Side-chain changes in a nanobody against a Balneolaceae response regulator

The starting design is a nanobody (VHH) modelled against a helical face and neighbouring loops of a response regulator from Balneolaceae. Both chains are numbered sequentially, without antibody-specific numbering.

Target, possibly one domain of the protein: MSAQAKKILLVEDEEMTARLIIYRLKSLGYEAFHSKDGVNGLKKIRELQPDLVVLDVMLPGKSGFEILQELQEDDFIDERSIKVIMLSNKKRVEDVSRGFNLGAMEYVPKPFKMDEFLLRLNRVLNQ

Starting design: EVQLVESGGGLVQAGGSLRLSCVASGITVEDNYLAWYRQPPGNERDWVATIGGDFLDYADSVKGRFTVSRDNAKNTLYLQMNSLEPEDTATYYCWDWDNEIWGQGTLVTVSS

The binder's A35, W47, T50, W95 and W97 surround target M16, while its Y33, F55 and W97 cover target L20. Binder Y33 and Y37 hydrogen-bond to target R24 and E14, and binder D57 and D98 form salt bridges with target R19 and K113. All structures, and all judgments of whether binding rises, falls or holds, are computed rather than measured. Each mutant is built on and compared with the best design so far, called the working design.

Relative to the starting design, the mutant with A35S in CDR1 and D98Y in CDR3 is predicted to bind worse. Serine only grazes target M16, which alanine rested against. Tyrosine lies along target P111, F112 and K113 but gives up the salt bridge to K113, and binder W97 loses its hydrogen bond to target T17. Either change could be responsible, and neither is kept.

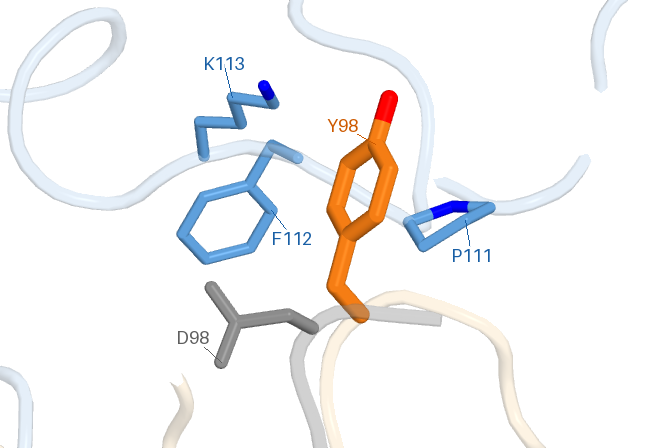
D98Y beside target P111, F112 and K113, with the old side chain gray, the new one orange and target residues blue. Each close-up shows one of several predicted models, with close polar atoms joined by dashes; only those that persist from model to model count as bonds in the text.

The predicted effect of Y58A in CDR2 with W97L in CDR3 is strongly negative, and the mutant cannot be placed reliably on the target. Y58 only brushed target R19, whereas W97 spanned target M16, L20, F112 and M114 and hydrogen-bonded to T17. Losing the large indole is the likelier cause, although the pair does not isolate it.

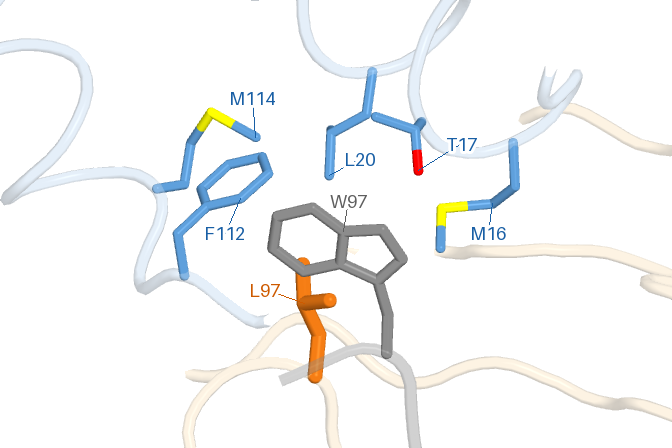
W97L with target M16, T17, L20, F112 and M114.

Combining F55Y and Y58D in CDR2 is predicted to favor complex formation. Y55 retains the ring's contact with target L20 and Y23 but not R19, and binder D54 loses its hydrogen bond to Y23. D58, like the tyrosine before it, hardly meets R19. The contacts do not explain the gain, though added negative charge near that arginine may help. Both changes enter the working design.

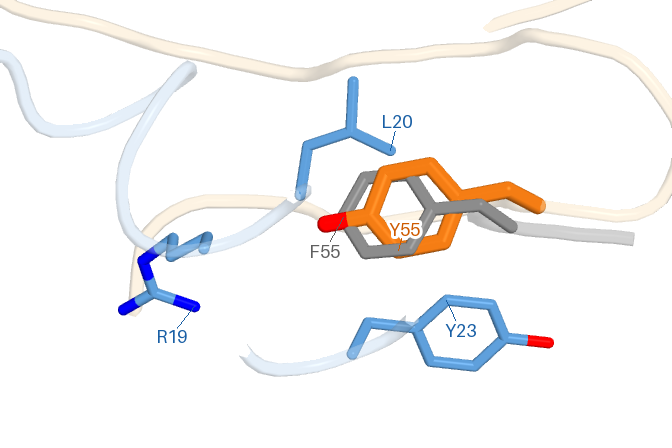
F55Y with target R19, L20 and Y23.

With L34I in CDR1 and the reversion Y55F, the binder is expected to hold the target more loosely. Neither residue at 34 makes lasting contact with the target. F55 regains target R19, but the binder's Y37, W97 and D98 lose their polar links to target E14, T17 and K113. This may reflect a small shift of the whole interface, attributable to either change. Both are dropped.

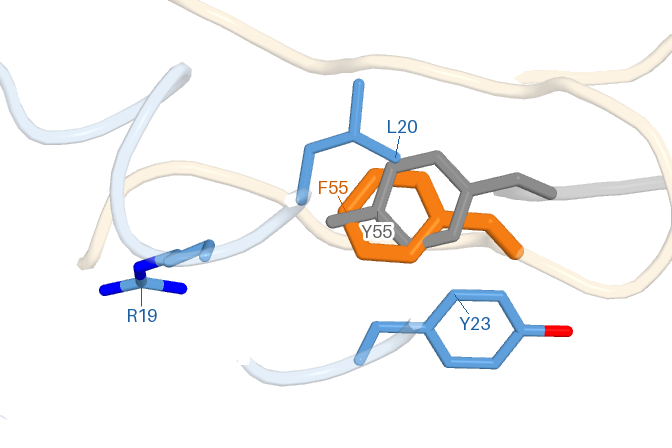
Y55F with target R19, L20 and Y23.

Predicted binding falls sharply with Y33R in CDR1 and N99D in CDR3, and no dependable complex emerges. Y33 lay against target L20 and hydrogen-bonded to R24, while N99 only skimmed target P111. Arginine at 33 would put a positive charge beside R24, a plausible but unisolated cause.

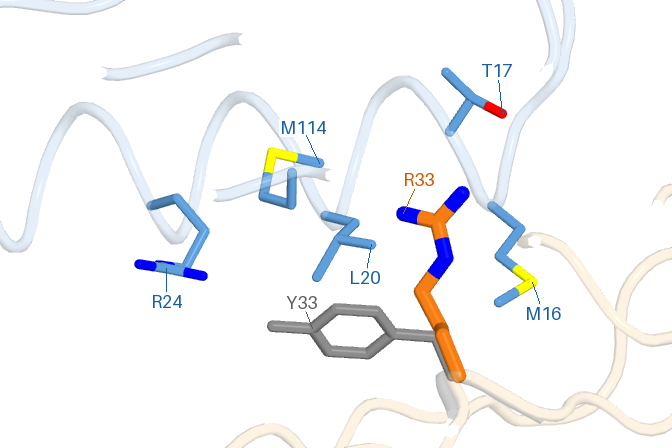
Y33R, laid onto the earlier design's pose, with target M16, T17, L20, R24 and M114.

Relative to the working design, the mutant with E100D in CDR3 is predicted to bind better. Aspartate rests against target P111 as glutamate did, and binder W95 gains contact with target E14. The shorter side chain may let the loop settle more closely while preserving its charge. The change is carried forward.

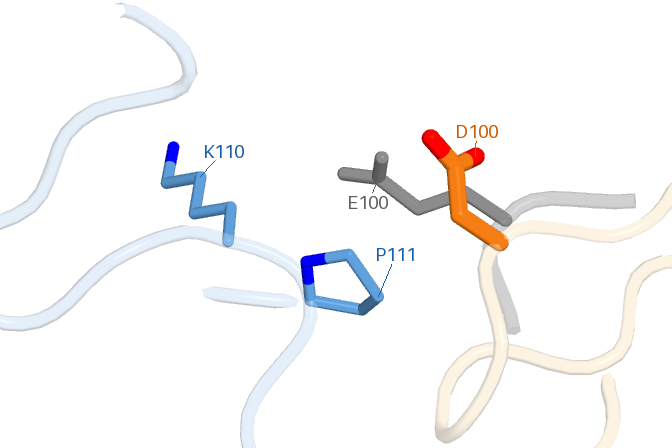
E100D with target K110 and P111.

The computed effect of W97E is strongly negative, leaving no trustworthy binding geometry. This single change isolates the tryptophan, which covered target M16, L20, F112 and M114 and bonded to T17. A carboxylate is poorly suited to that nonpolar patch. Since the mutant containing leucine also fared badly, the site probably needs the indole's breadth or hydrogen bond as well as hydrophobicity.

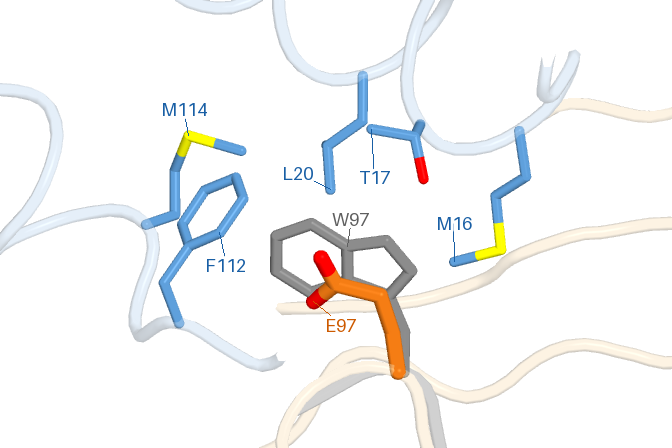
W97E, laid onto the earlier design's pose, with target M16, T17, L20, F112 and M114.

W95R, also in CDR3, is expected to promote complex formation. Tryptophan leaned on target E14 and M16, whereas arginine gives up M16 and forms a salt bridge with E14. Pairing with the acid appears to be worth more than the lost nonpolar contact, perhaps because other binder residues still enclose M16. R95 joins the working design.

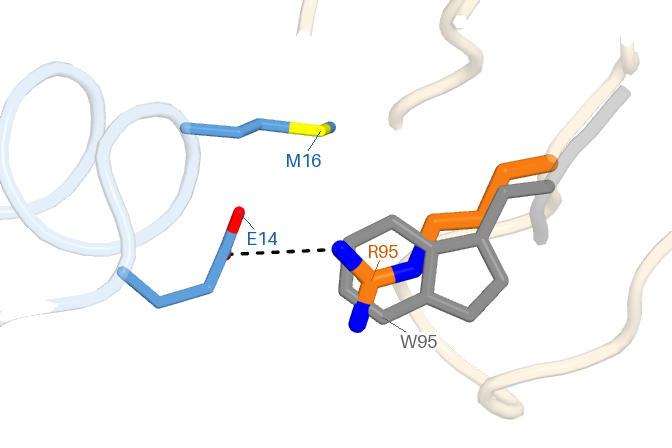
W95R with target E14 and M16.

With D98M, the binder is predicted to hold the target much more loosely. Methionine touches target F112 and K113 but cannot reproduce aspartate's salt bridge to K113, and binder D100 loses contact with target P111. Nonpolar contact seems a poor substitute for the charge pair, and D98 stays.

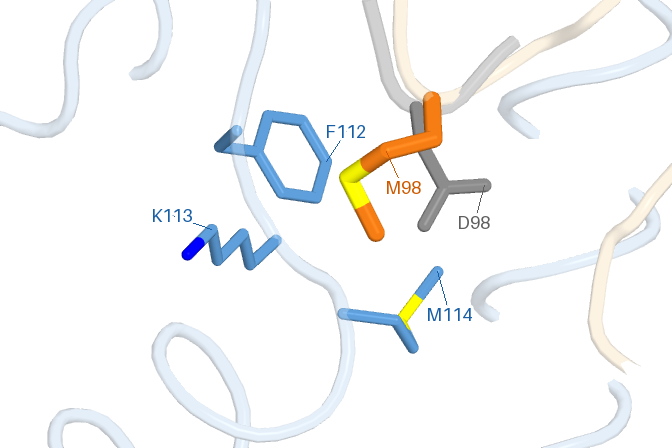
D98M with target F112, K113 and M114.

Expected binding drops steeply with Y33M and the CDR2 change D57T, and the placement of the binder becomes uncertain. Methionine removes the ring that met target L20 and M114 and the hydroxyl available to R24. Threonine removes the charge that paired with target R19. The share of each loss is unknown.

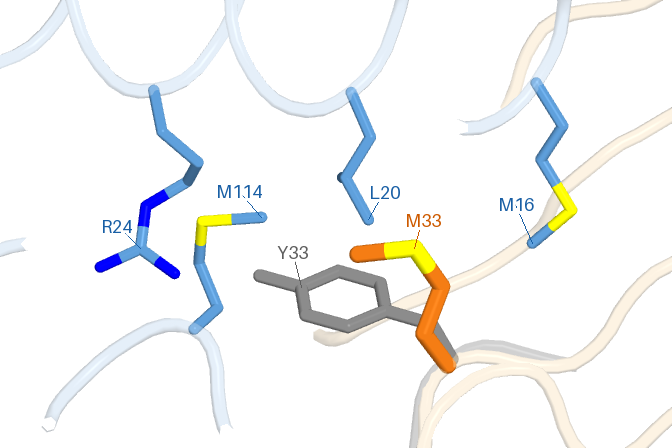
Y33M, laid onto the earlier design's pose, with target M16, L20, R24 and M114.

Compared with the working design, the N99L mutant is predicted to bind about the same. Asparagine grazes target P111 and K113, and leucine grazes only P111. The position seems too peripheral for added hydrophobicity to matter, and N99 is retained.

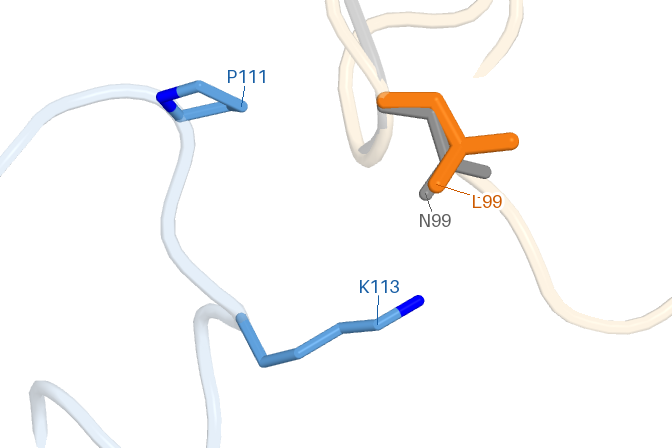
N99L with target P111 and K113.

The predicted effect of D98I is strongly negative. Isoleucine loses target K113 altogether and makes only a glancing contact with P111, from which binder D100 also disengages. Binder K63 moves near the like charge of target R19. As with methionine, the missing salt bridge probably unsettles the loop.

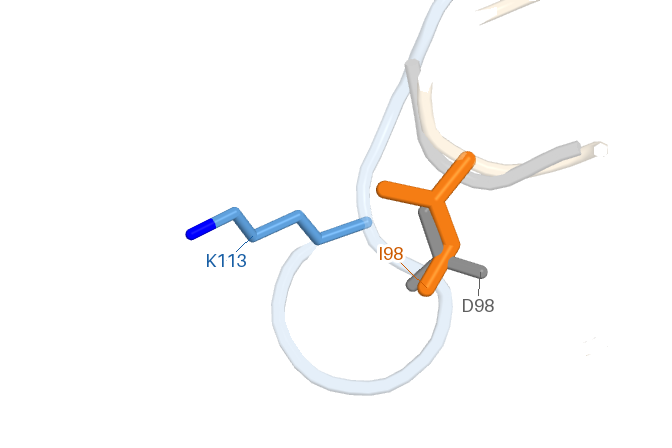
D98I with target K113.

N99Y is expected to leave complex formation essentially unaffected. Despite its size, tyrosine meets target P111 and K113 as lightly as asparagine does, which fits a position at the rim of the interface. The working design is unchanged.

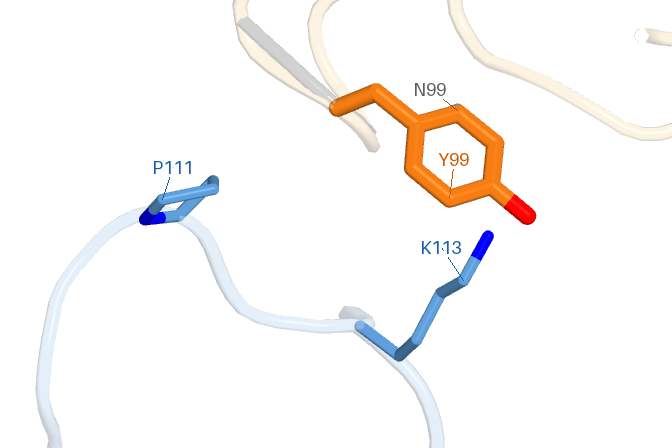
N99Y with target P111 and K113.

Carrying Y55R and D98S, the binder is expected to associate far more weakly, with no well-defined pose. Arginine replaces a ring that lay against target L20 and Y23 and brings positive charge toward R19. Serine cannot form the salt bridge to target K113. Given the other results at 98, the serine alone might account for much of the decline.

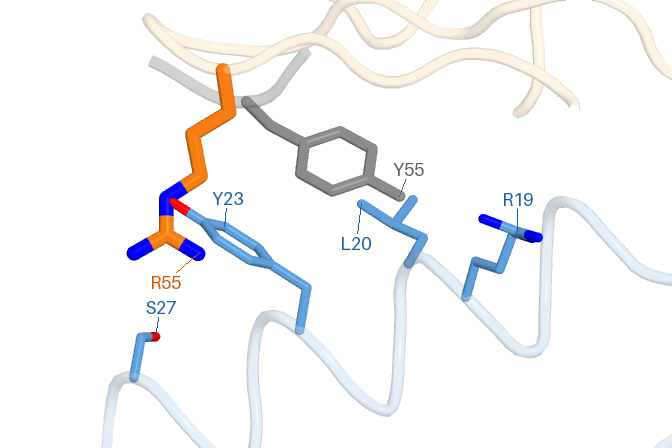
Y55R, laid onto the earlier design's pose, with target R19, L20, Y23 and S27.

Computed binding goes down markedly with Y33D and Y55E, and the complex again cannot be modelled with confidence. Both tyrosines covered target L20, with Y33 also reaching M114 and R24, and Y55 reaching Y23. Although target arginines lie nearby, acids apparently cannot stand in for this aromatic cover.

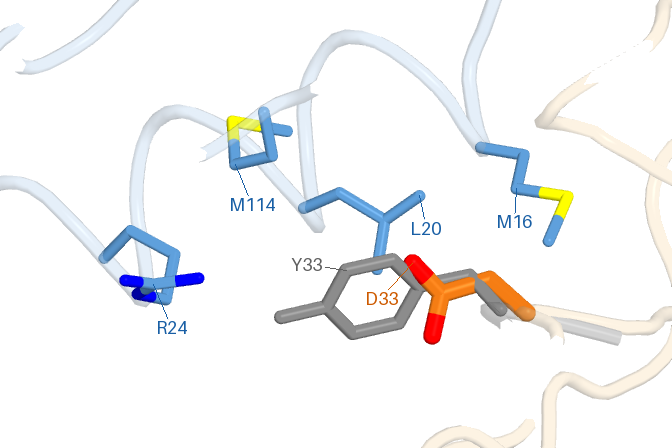
Y33D with target M16, L20, R24 and M114.

Relative to the working design, the mutant with T50V in CDR2 is predicted to bind about equally well. Valine resembles threonine in shape and likewise rests against target M16. Binder A35 and Y37 lose touch with M16, while binder D54 and D60 gain polar links to target Y23 and R19. These shifts may offset one another, and T50 remains.

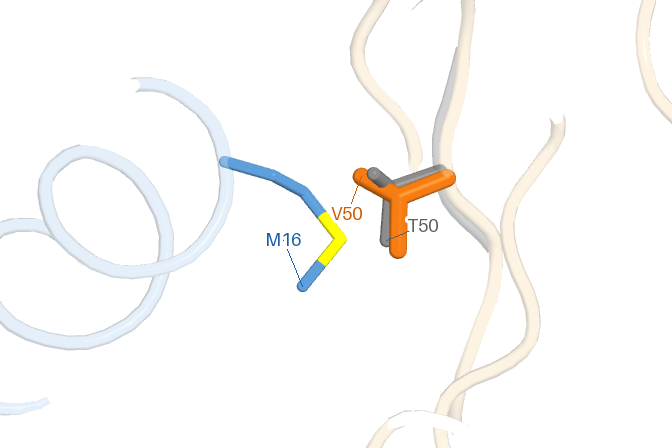
T50V with target M16.

The modelled effect of D57Y with D98E is strongly negative. Tyrosine forfeits the salt bridge to target R19 and finds no stable contact in its place. Glutamate still touches target K113 but trades that salt bridge for a hydrogen bond to the backbone of target M114. Side-chain length may therefore matter at 98 as well as charge, though the two changes cannot be separated.

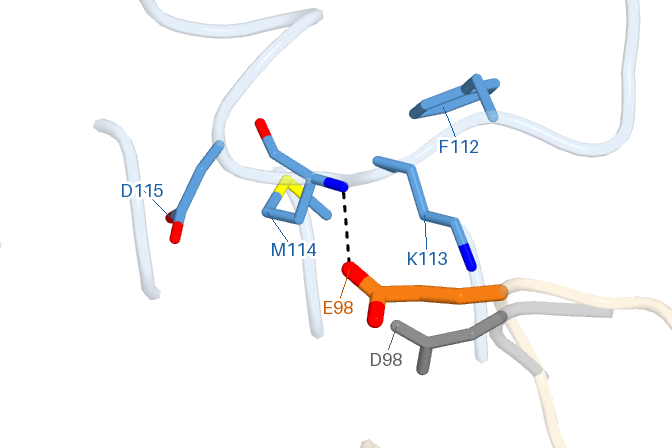
D98E with target F112, K113, M114 and D115.

The best design overall carries F55Y, Y58D, W95R and E100D. It is predicted to bind far better than the starting design, with a confidently modelled interface.

Final design: EVQLVESGGGLVQAGGSLRLSCVASGITVEDNYLAWYRQPPGNERDWVATIGGDYLDDADSVKGRFTVSRDNAKNTLYLQMNSLEPEDTATYYCRDWDNDIWGQGTLVTVSS

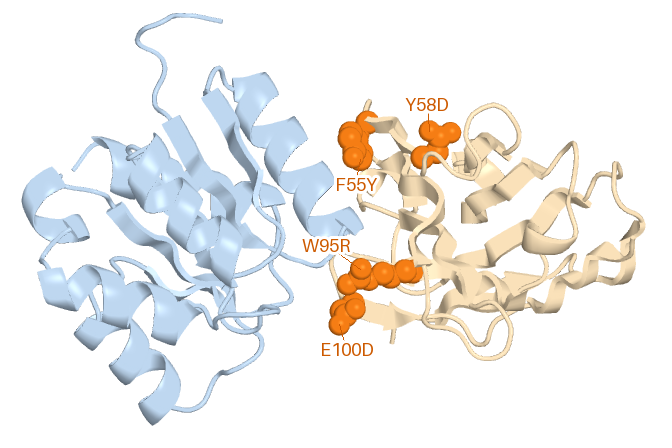
The final complex, with the target pale blue, the binder pale orange and side chains that differ from the start as orange spheres.

For this target, the predictions favor aromatic cover of a nonpolar centre, bordered by matched charges. Binder W97 spans target M16, L20, F112 and M114, and tyrosines at 33 and 55 extend the cover toward target R24 and Y23, although the evidence for both comes from paired changes. Binder A35, Y37, W47 and T50 enclose target M16. Around this centre, the predictions favor arginine at 95 for target E14, aspartate at 98 for target K113, aspartate over glutamate at 100 and, less directly, aspartate at 57 for target R19. Position 99 tolerates leucine or tyrosine, and position 50 tolerates valine, without predicted gain. The changes to avoid are those that put charged or smaller side chains in place of the rings at 33, 55 and 97, or that give up a salt bridge for nonpolar contact.